Side-chain requirements for a minibinder against a ChrR-like cupin domain

The site on this ChrR-like cupin domain-containing protein, from unclassified Candidatus Rokubacteria, posed a mixed chemical problem. Its strands placed nonpolar side chains beside histidines and glutamines, and its loops carried both acids and arginines. A binder had to cover the oily surface without stripping polar groups of water and leaving them unpartnered. All structures and binding effects described here were computed, and none was measured.

The target sequence was: MIVKETARSTYLDVSQTAWERTRFPGVEVKMLYQDASGRQTSLVRMAPGARLPTHRHVGVEQSYLLEGTLVDEDGACGAGDFVWRRAGSVHEAWSPDGCVVLGIFERPNEFLDG

The starting minibinder, of 63 residues, was: SEEEYAREQLRALEEMIRNVKNPKDRAVFERAYELVKDKLENGSDGPTPREVMHMVNIYAQGL

Computed backbone of the complex, before any changes:
Amino acid sequence: MIVKETARSTYLDVSQTAWERTRFPGVEVKMLYQDASGRQTSLVRMAPGARLPTHRHVGVEQSYLLEGTLVDEDGACGAGDFVWRRAGSVHEAWSPDGCVVLGIFERPNEFLDG
Amino acid sequence: SEEEYAREQLRALEEMIRNVKNPKDRAVFERAYELVKDKLENGSDGPTPREVMHMVNIYAQGL
């Protein structure tokens, strides 16, 4: 929820911003920033066992783990750590114990299941 | 301007529609395109382009 908006800055109360369900079971987001070019910053919450099926990172994606663990085919990123994905890369991601992630997306991801 | 925002989103949606392989996802993006275009061109009742794109961006979220 926007607390203050000026010509230079927008200040958000993140605790007053609702979690919104994605199409993926157990995955919710708080959208913090989005612009016309397709850049987005969001908090992503994954319940234990939640999964994001195979997708391509259209642009660079940067992730800071606030809580829990985010896992893919190559490894795991835990709380307090950081991972970033090269543009064009493809993976599946999941969270065995659940997680909360601050995600910074140059572009929306492309999901390939279908 | 809101008009400029809407036109930028139509271009972005066109690219998403061209690139997506999943037909269910394509239908979602095509419906979003129609809603944004109709609002821009006709001032139709319903969600604003920003509200439409918010829903698209939540729908498409990944990690």
């Amino acid at each position: 929820m926007i607390v203050k908006e000026t010509a230079r800055s927008t200040y958000l109360d993140v605790s007053q911003t609702a979690w919104e369900r994605t199409r993926f079971p157990g995955v919710e987001v708080k959208m913090l920033y989005q612009d016309a070019s397709g850049r987005q910053t969001s908090l992503v919450r994954m319940a234990p066992g939640a999964r994001l099926p195979t997708h391509r990172h259209v642009g660079v994606e940067q992730s800071y783990l606030l809580e829990g663990t985010l896992v893919d085919e190559d490894g795991a990123c835990g709380a307090g750590d950081f991972v970033w994905r090269r543009a064009g890369s493809v993976h599946e991601a999941w969270s065995p114990d659940g997680c909360v992630v601050l995600g910074i997306f140059e572009r929306p991801n492309e999901f390939l299941d279908g | 301007s809101e008009e400029e925002y809407a036109r930028e989103q139509l271009r972005a949606l066109e690219e998403m529609i061209r690139n997506v392989k999943n037909p269910k996802d394509r239908a979602v993006f095509e419906r979003a395109y129609e809603l944004v275009k109709d609002k821009l061109e006709n001032g139709s009742d319903g969600p604003t382009p920003r509200e439409v794109m918010h829903m698209v961006n939540i729908y498409a979220q990944g990690l």

Each variant was made from the current lead and compared with it. The first carried D25L, replacing a helix 2 aspartate that formed a salt bridge with target Arg23. Computed binding went down, and the edit was dropped. The variant could not be placed reliably on the target, so loss of the charge pair was only a plausible cause.

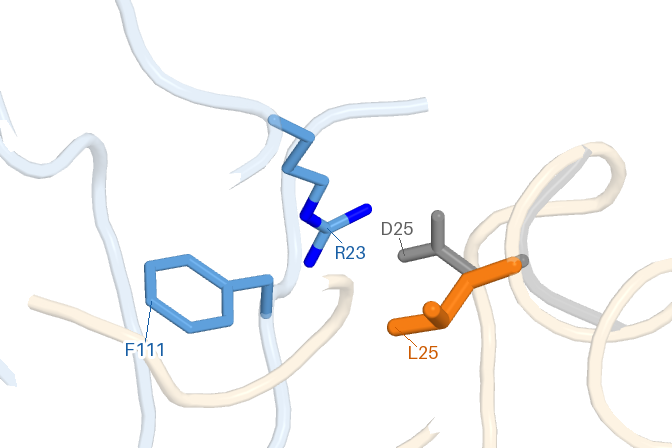
D25L is laid onto the earlier pose near target Arg23 and Phe111, with the old side chain gray, the new one orange and target residues blue. Dashes in these pictures mark polar contacts in a single prediction; the text goes by what most predictions agree on, which may be fewer bonds.

N57S shortened a helix 3 asparagine that hydrogen-bonded to target Gln34 and Gln40. The edit was predicted to be tolerated but was not kept. Serine retained the bond to Gln34 alone, suggesting that the one to Gln40 was dispensable.

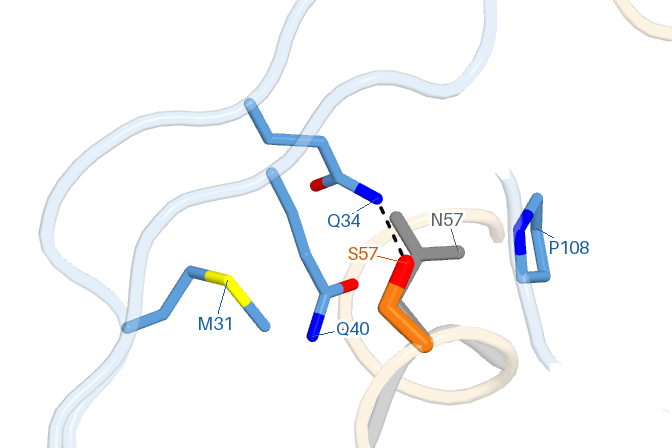
N57S is shown with target Met31, Gln34 and Gln40.

L63F enlarged the binder's terminal leucine, which nestled among target Val44, Leu52, Leu70, Val101 and Phe105 while its backbone hydrogen-bonded to His55 and His91. A large predicted loss followed. No dependable pose emerged, but a rigid ring may have been too bulky for this pocket.

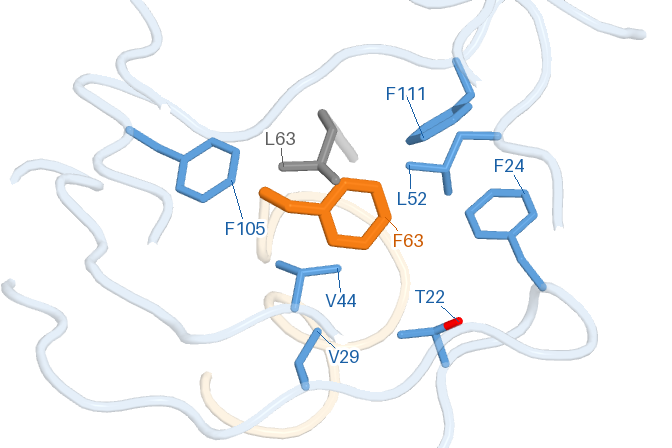
L63F is overlaid on the earlier pose among target Val44, Leu52 and Phe105.

In helix 1, Y5F removed the hydroxyl from a tyrosine resting on target Ala36. This variant far outperformed the starting design in silico and became the current lead. The ring now also touched target Asp35, and binder Ala12, Asn22 and Lys24 gained contacts, although binder Gln9 lost a hydrogen bond. Shedding a hydroxyl that had no evident partner may have let the binder settle more closely.

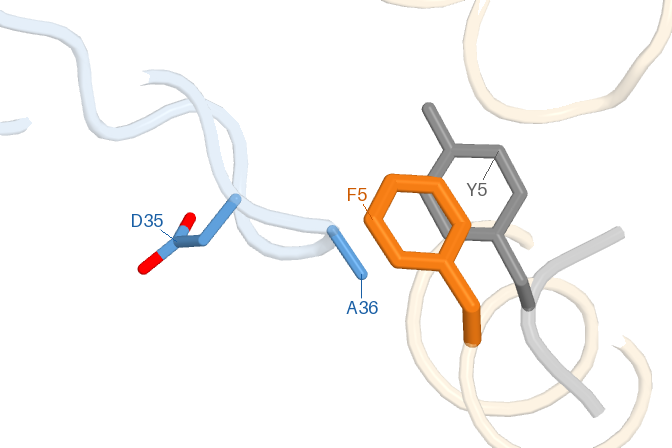
Y5F is shown beside target Asp35 and Ala36.

A60E placed an acid where a helix 3 alanine lay against target Pro108 and made backbone hydrogen bonds with Asn109. It was predicted to be severely damaging. The glutamate formed a salt bridge with target Arg23, but binder Phe5, Glu8 and Ala12 lost contacts, as though making room for the longer side chain had shifted the binder.

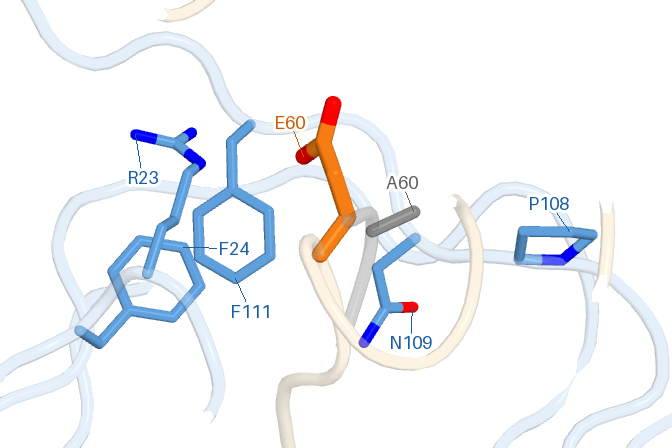
A60E is shown with target Arg23, Pro108 and Asn109.

G62R replaced a glycine in the binder's tail that only grazed target Leu52, His55, Glu61, Phe105, Asn109 and Phe111. Computed binding fell steeply. The pose was uncertain, though the many close neighbors suggested there was little room for a side chain.

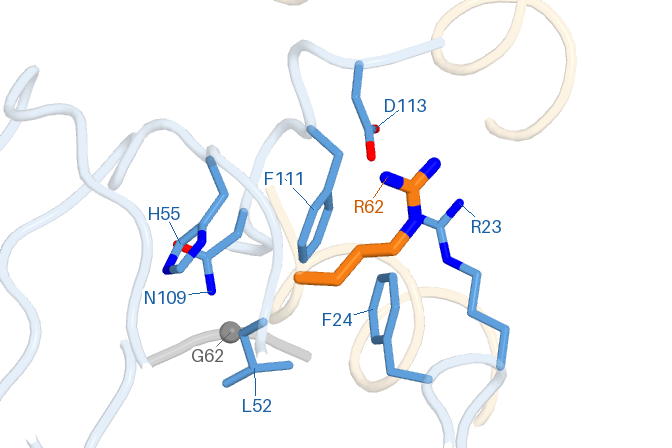
G62R is laid onto the earlier pose near target Leu52, His55 and Phe111.

D25L was then made in the Phe5 background, where the aspartate paired with target Arg23 and also hydrogen-bonded to the backbone of Phe111. The predicted loss was large, and the binder again lacked a reliable placement. Leucine could supply neither polar interaction, which probably explained the penalty.

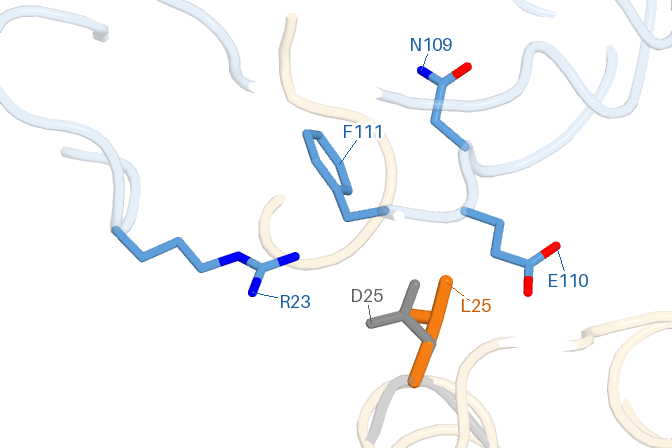
D25L is overlaid on the earlier pose beside target Arg23, Glu110 and Phe111.

Q61Y exchanged a tail glutamine that lay against target Val29, Val44 and Phe105 and hydrogen-bonded to Gln40. The variant was expected to be a much weaker binder. With no trustworthy pose, crowding by the ring remained a conjecture.

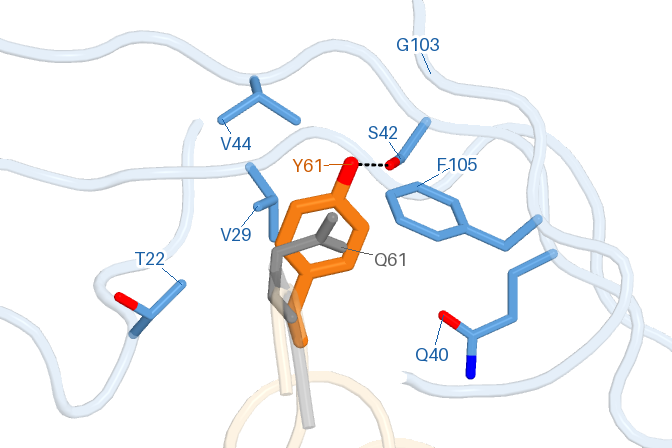
Q61Y is shown among target Val29, Gln40, Val44 and Phe105.

K24R and N57F came together. Binder Lys24 had touched target Gly114, while binder Asn57 met target Met31, Gln34 and Gln40. Computed binding was essentially unchanged, and neither edit was kept. The new ring reached target Gln40, Phe105, Arg107 and Pro108, whereas the new arginine sat near the like charge of target Arg23. Added packing and repulsion may have cancelled, but the two effects could not be separated.

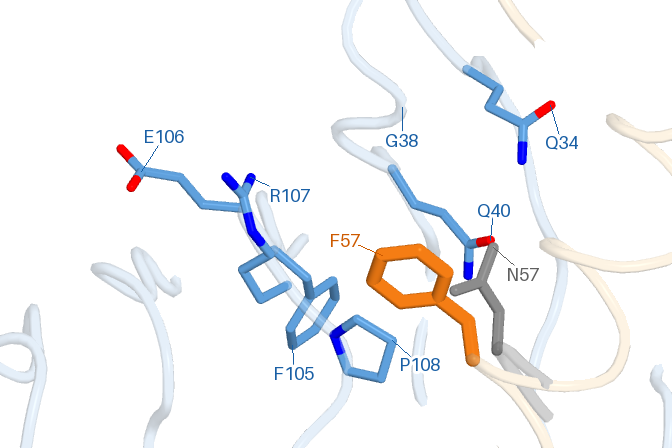
N57F is shown with target Gln40, Phe105, Arg107 and Pro108.

Another variant combined N19D, at a helix 1 position with no consistent target contact, with Q61L, at the glutamine facing target Val29, Gln40, Val44 and Phe105. The pair was predicted to be advantageous, and both edits entered the current lead. Binder Asp19 formed a salt bridge and a backbone hydrogen bond with target Arg56, while binder Leu61 kept the nonpolar contacts and gave up the bond to target Gln40. The new charge pair, the easier burial of leucine, or both could have been responsible.

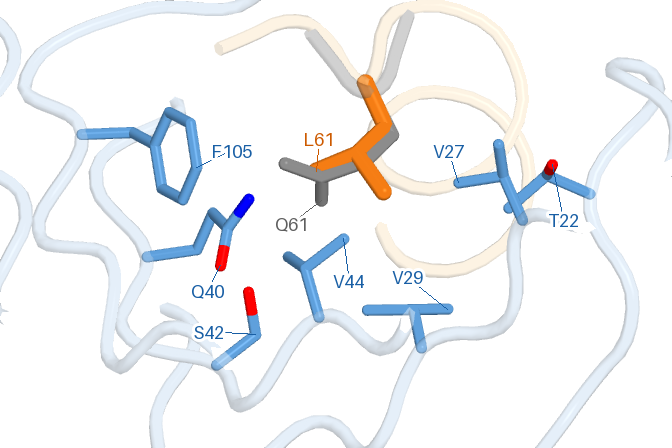
Q61L is shown among target Val29, Val44 and Phe105.

Y59V removed a helix 3 ring that leaned on target Arg23. The variant underperformed in silico. Valine preserved the backbone hydrogen bond to that arginine but not the packing, and its poorer fit to helical geometry may have added to the cost.

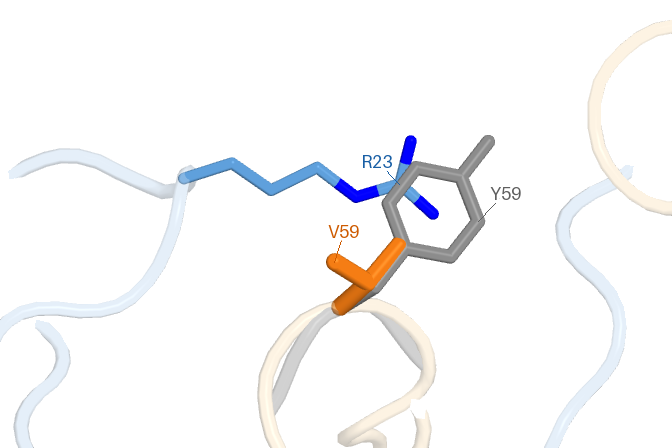
Y59V is shown beside target Arg23.

G62Y put a ring at the tail glycine, which still brushed target Leu52, His55, Phe111 and their neighbors. The outcome was a heavy predicted loss. As with arginine, no pose could be trusted, consistent with a need for glycine's small size or backbone flexibility.

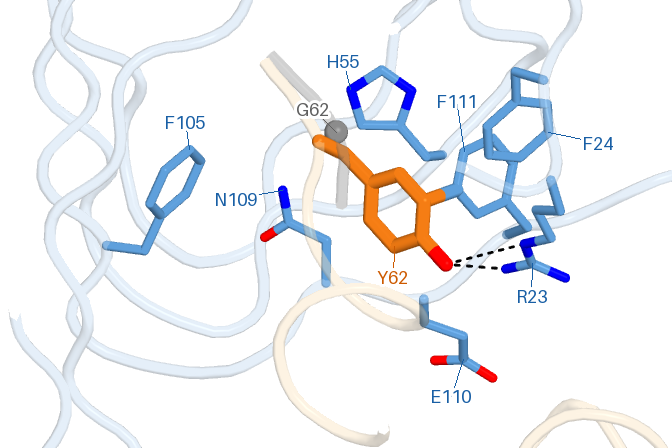
G62Y is shown near target His55, Phe105, Asn109 and Phe111.

M53V shortened a helix 3 methionine that touched target Gly38. Computed binding went up, making this variant the current lead. The valine lay against target Gln34 instead, and binder Ala60 regained a backbone hydrogen bond to target Asn109 that had disappeared with the N19D and Q61L pair. A compact side chain may have seated the helix better.

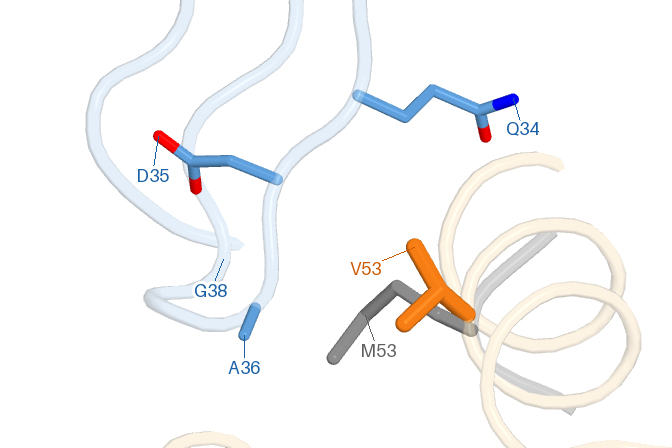
M53V is shown with target Gln34 and Gly38.

Y59D and L61V jointly altered the tyrosine on target Arg23 and the leucine on target Val29, Val44 and Phe105. The combination was predicted to be damaging and was dropped. Both positions kept those partners, though binder Asp59 hydrogen-bonded to the arginine's backbone without forming a salt bridge. The smaller side chains may have covered less surface, but neither could be blamed individually.

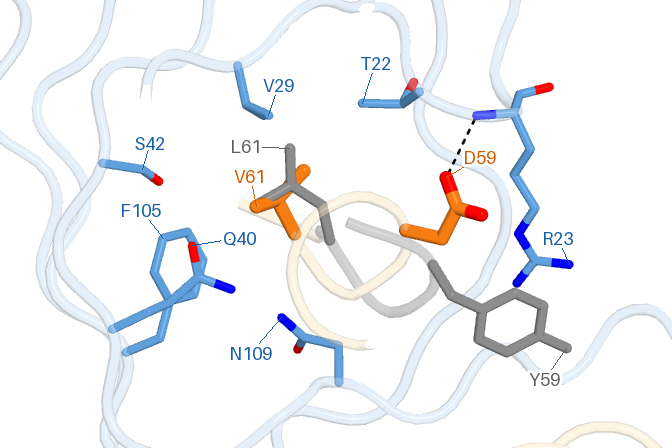
Y59D and L61V are shown with target Arg23, Val29 and Phe105.

A12S added a hydroxyl to a helix 1 alanine lying against target Ser37. Computed binding held level, and alanine was retained. The serine gained a hydrogen bond to the backbone of that target residue, perhaps only repaying the cost of displacing water.

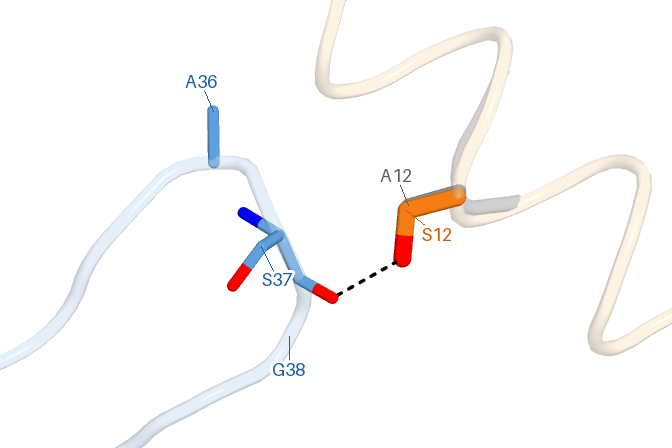
A12S is shown beside target Ala36, Ser37 and Gly38.

A12R put a long cation at the same contact with target Ser37. This variant was expected to be a weaker binder. Arginine made the same hydrogen bond as serine but also pressed against target Arg107, and binder Met16 and Asp19 lost contacts. Bulk and charge repulsion were the likely causes.

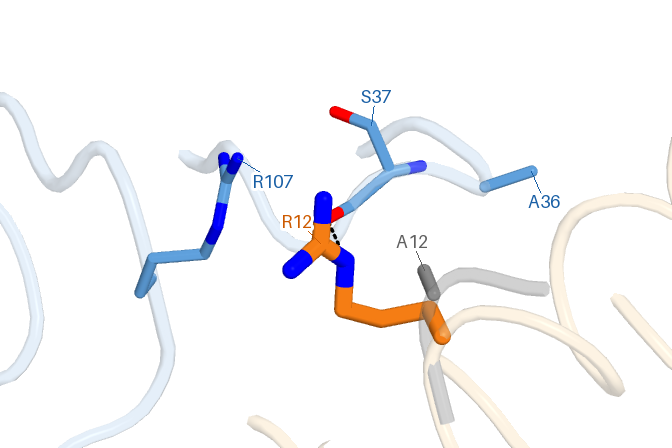
A12R is shown with target Ser37 and Arg107.

E15Q neutralized a helix 1 glutamate that formed a salt bridge with target Arg107. It was predicted to be neutral and was not adopted. The glutamine made only glancing contact, but binder Asp19 switched its salt bridge from target Arg56 to Arg107, which may have compensated.

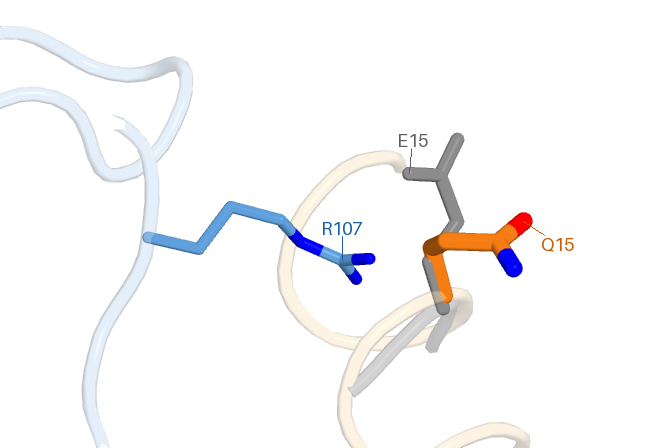
E15Q is shown beside target Arg107.

The best design overall therefore carried Y5F, N19D, M53V and Q61L. It far outperformed the starting design in silico, and its interface was modelled with confidence.

Its sequence was: SEEEFAREQLRALEEMIRDVKNPKDRAVFERAYELVKDKLENGSDGPTPREVVHMVNIYALGL

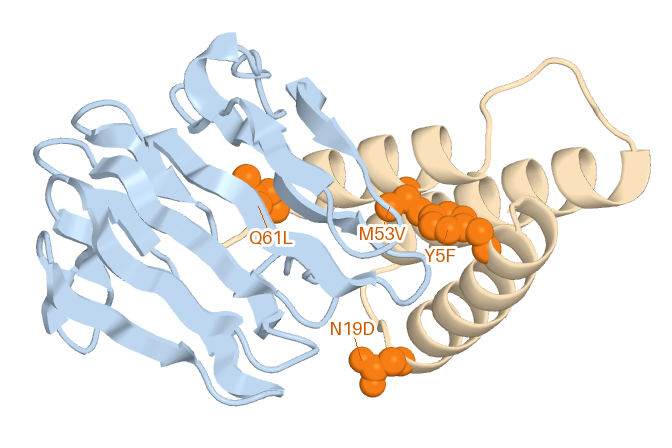
The whole final complex is shown with the target pale blue, the binder pale orange and the side chains that differ from the start as orange spheres.

Taken together, the predictions favored a closely fitted binder tail, with Leu61 and Leu63 against the target's nonpolar strand residues, glycine at position 62 and a small alanine at position 60 beside target Pro108. Elsewhere on the binder, they favored phenylalanine at position 5, a compact valine at 53, tyrosine at 59 against target Arg23, and aspartate at 25 within reach of the target's Phe111 backbone. Aspartate at 19, facing target Arg56, belonged to the preferred design, although its predicted benefit could not be separated from that of binder Leu61. Binder positions 15 and 57 were more permissive, and position 12 accepted either alanine or serine. The predictions argued against aromatic rings at binder positions 61 to 63, long charged side chains at 60 or 62, leucine at 25, and an arginine at 12 close to target Arg107.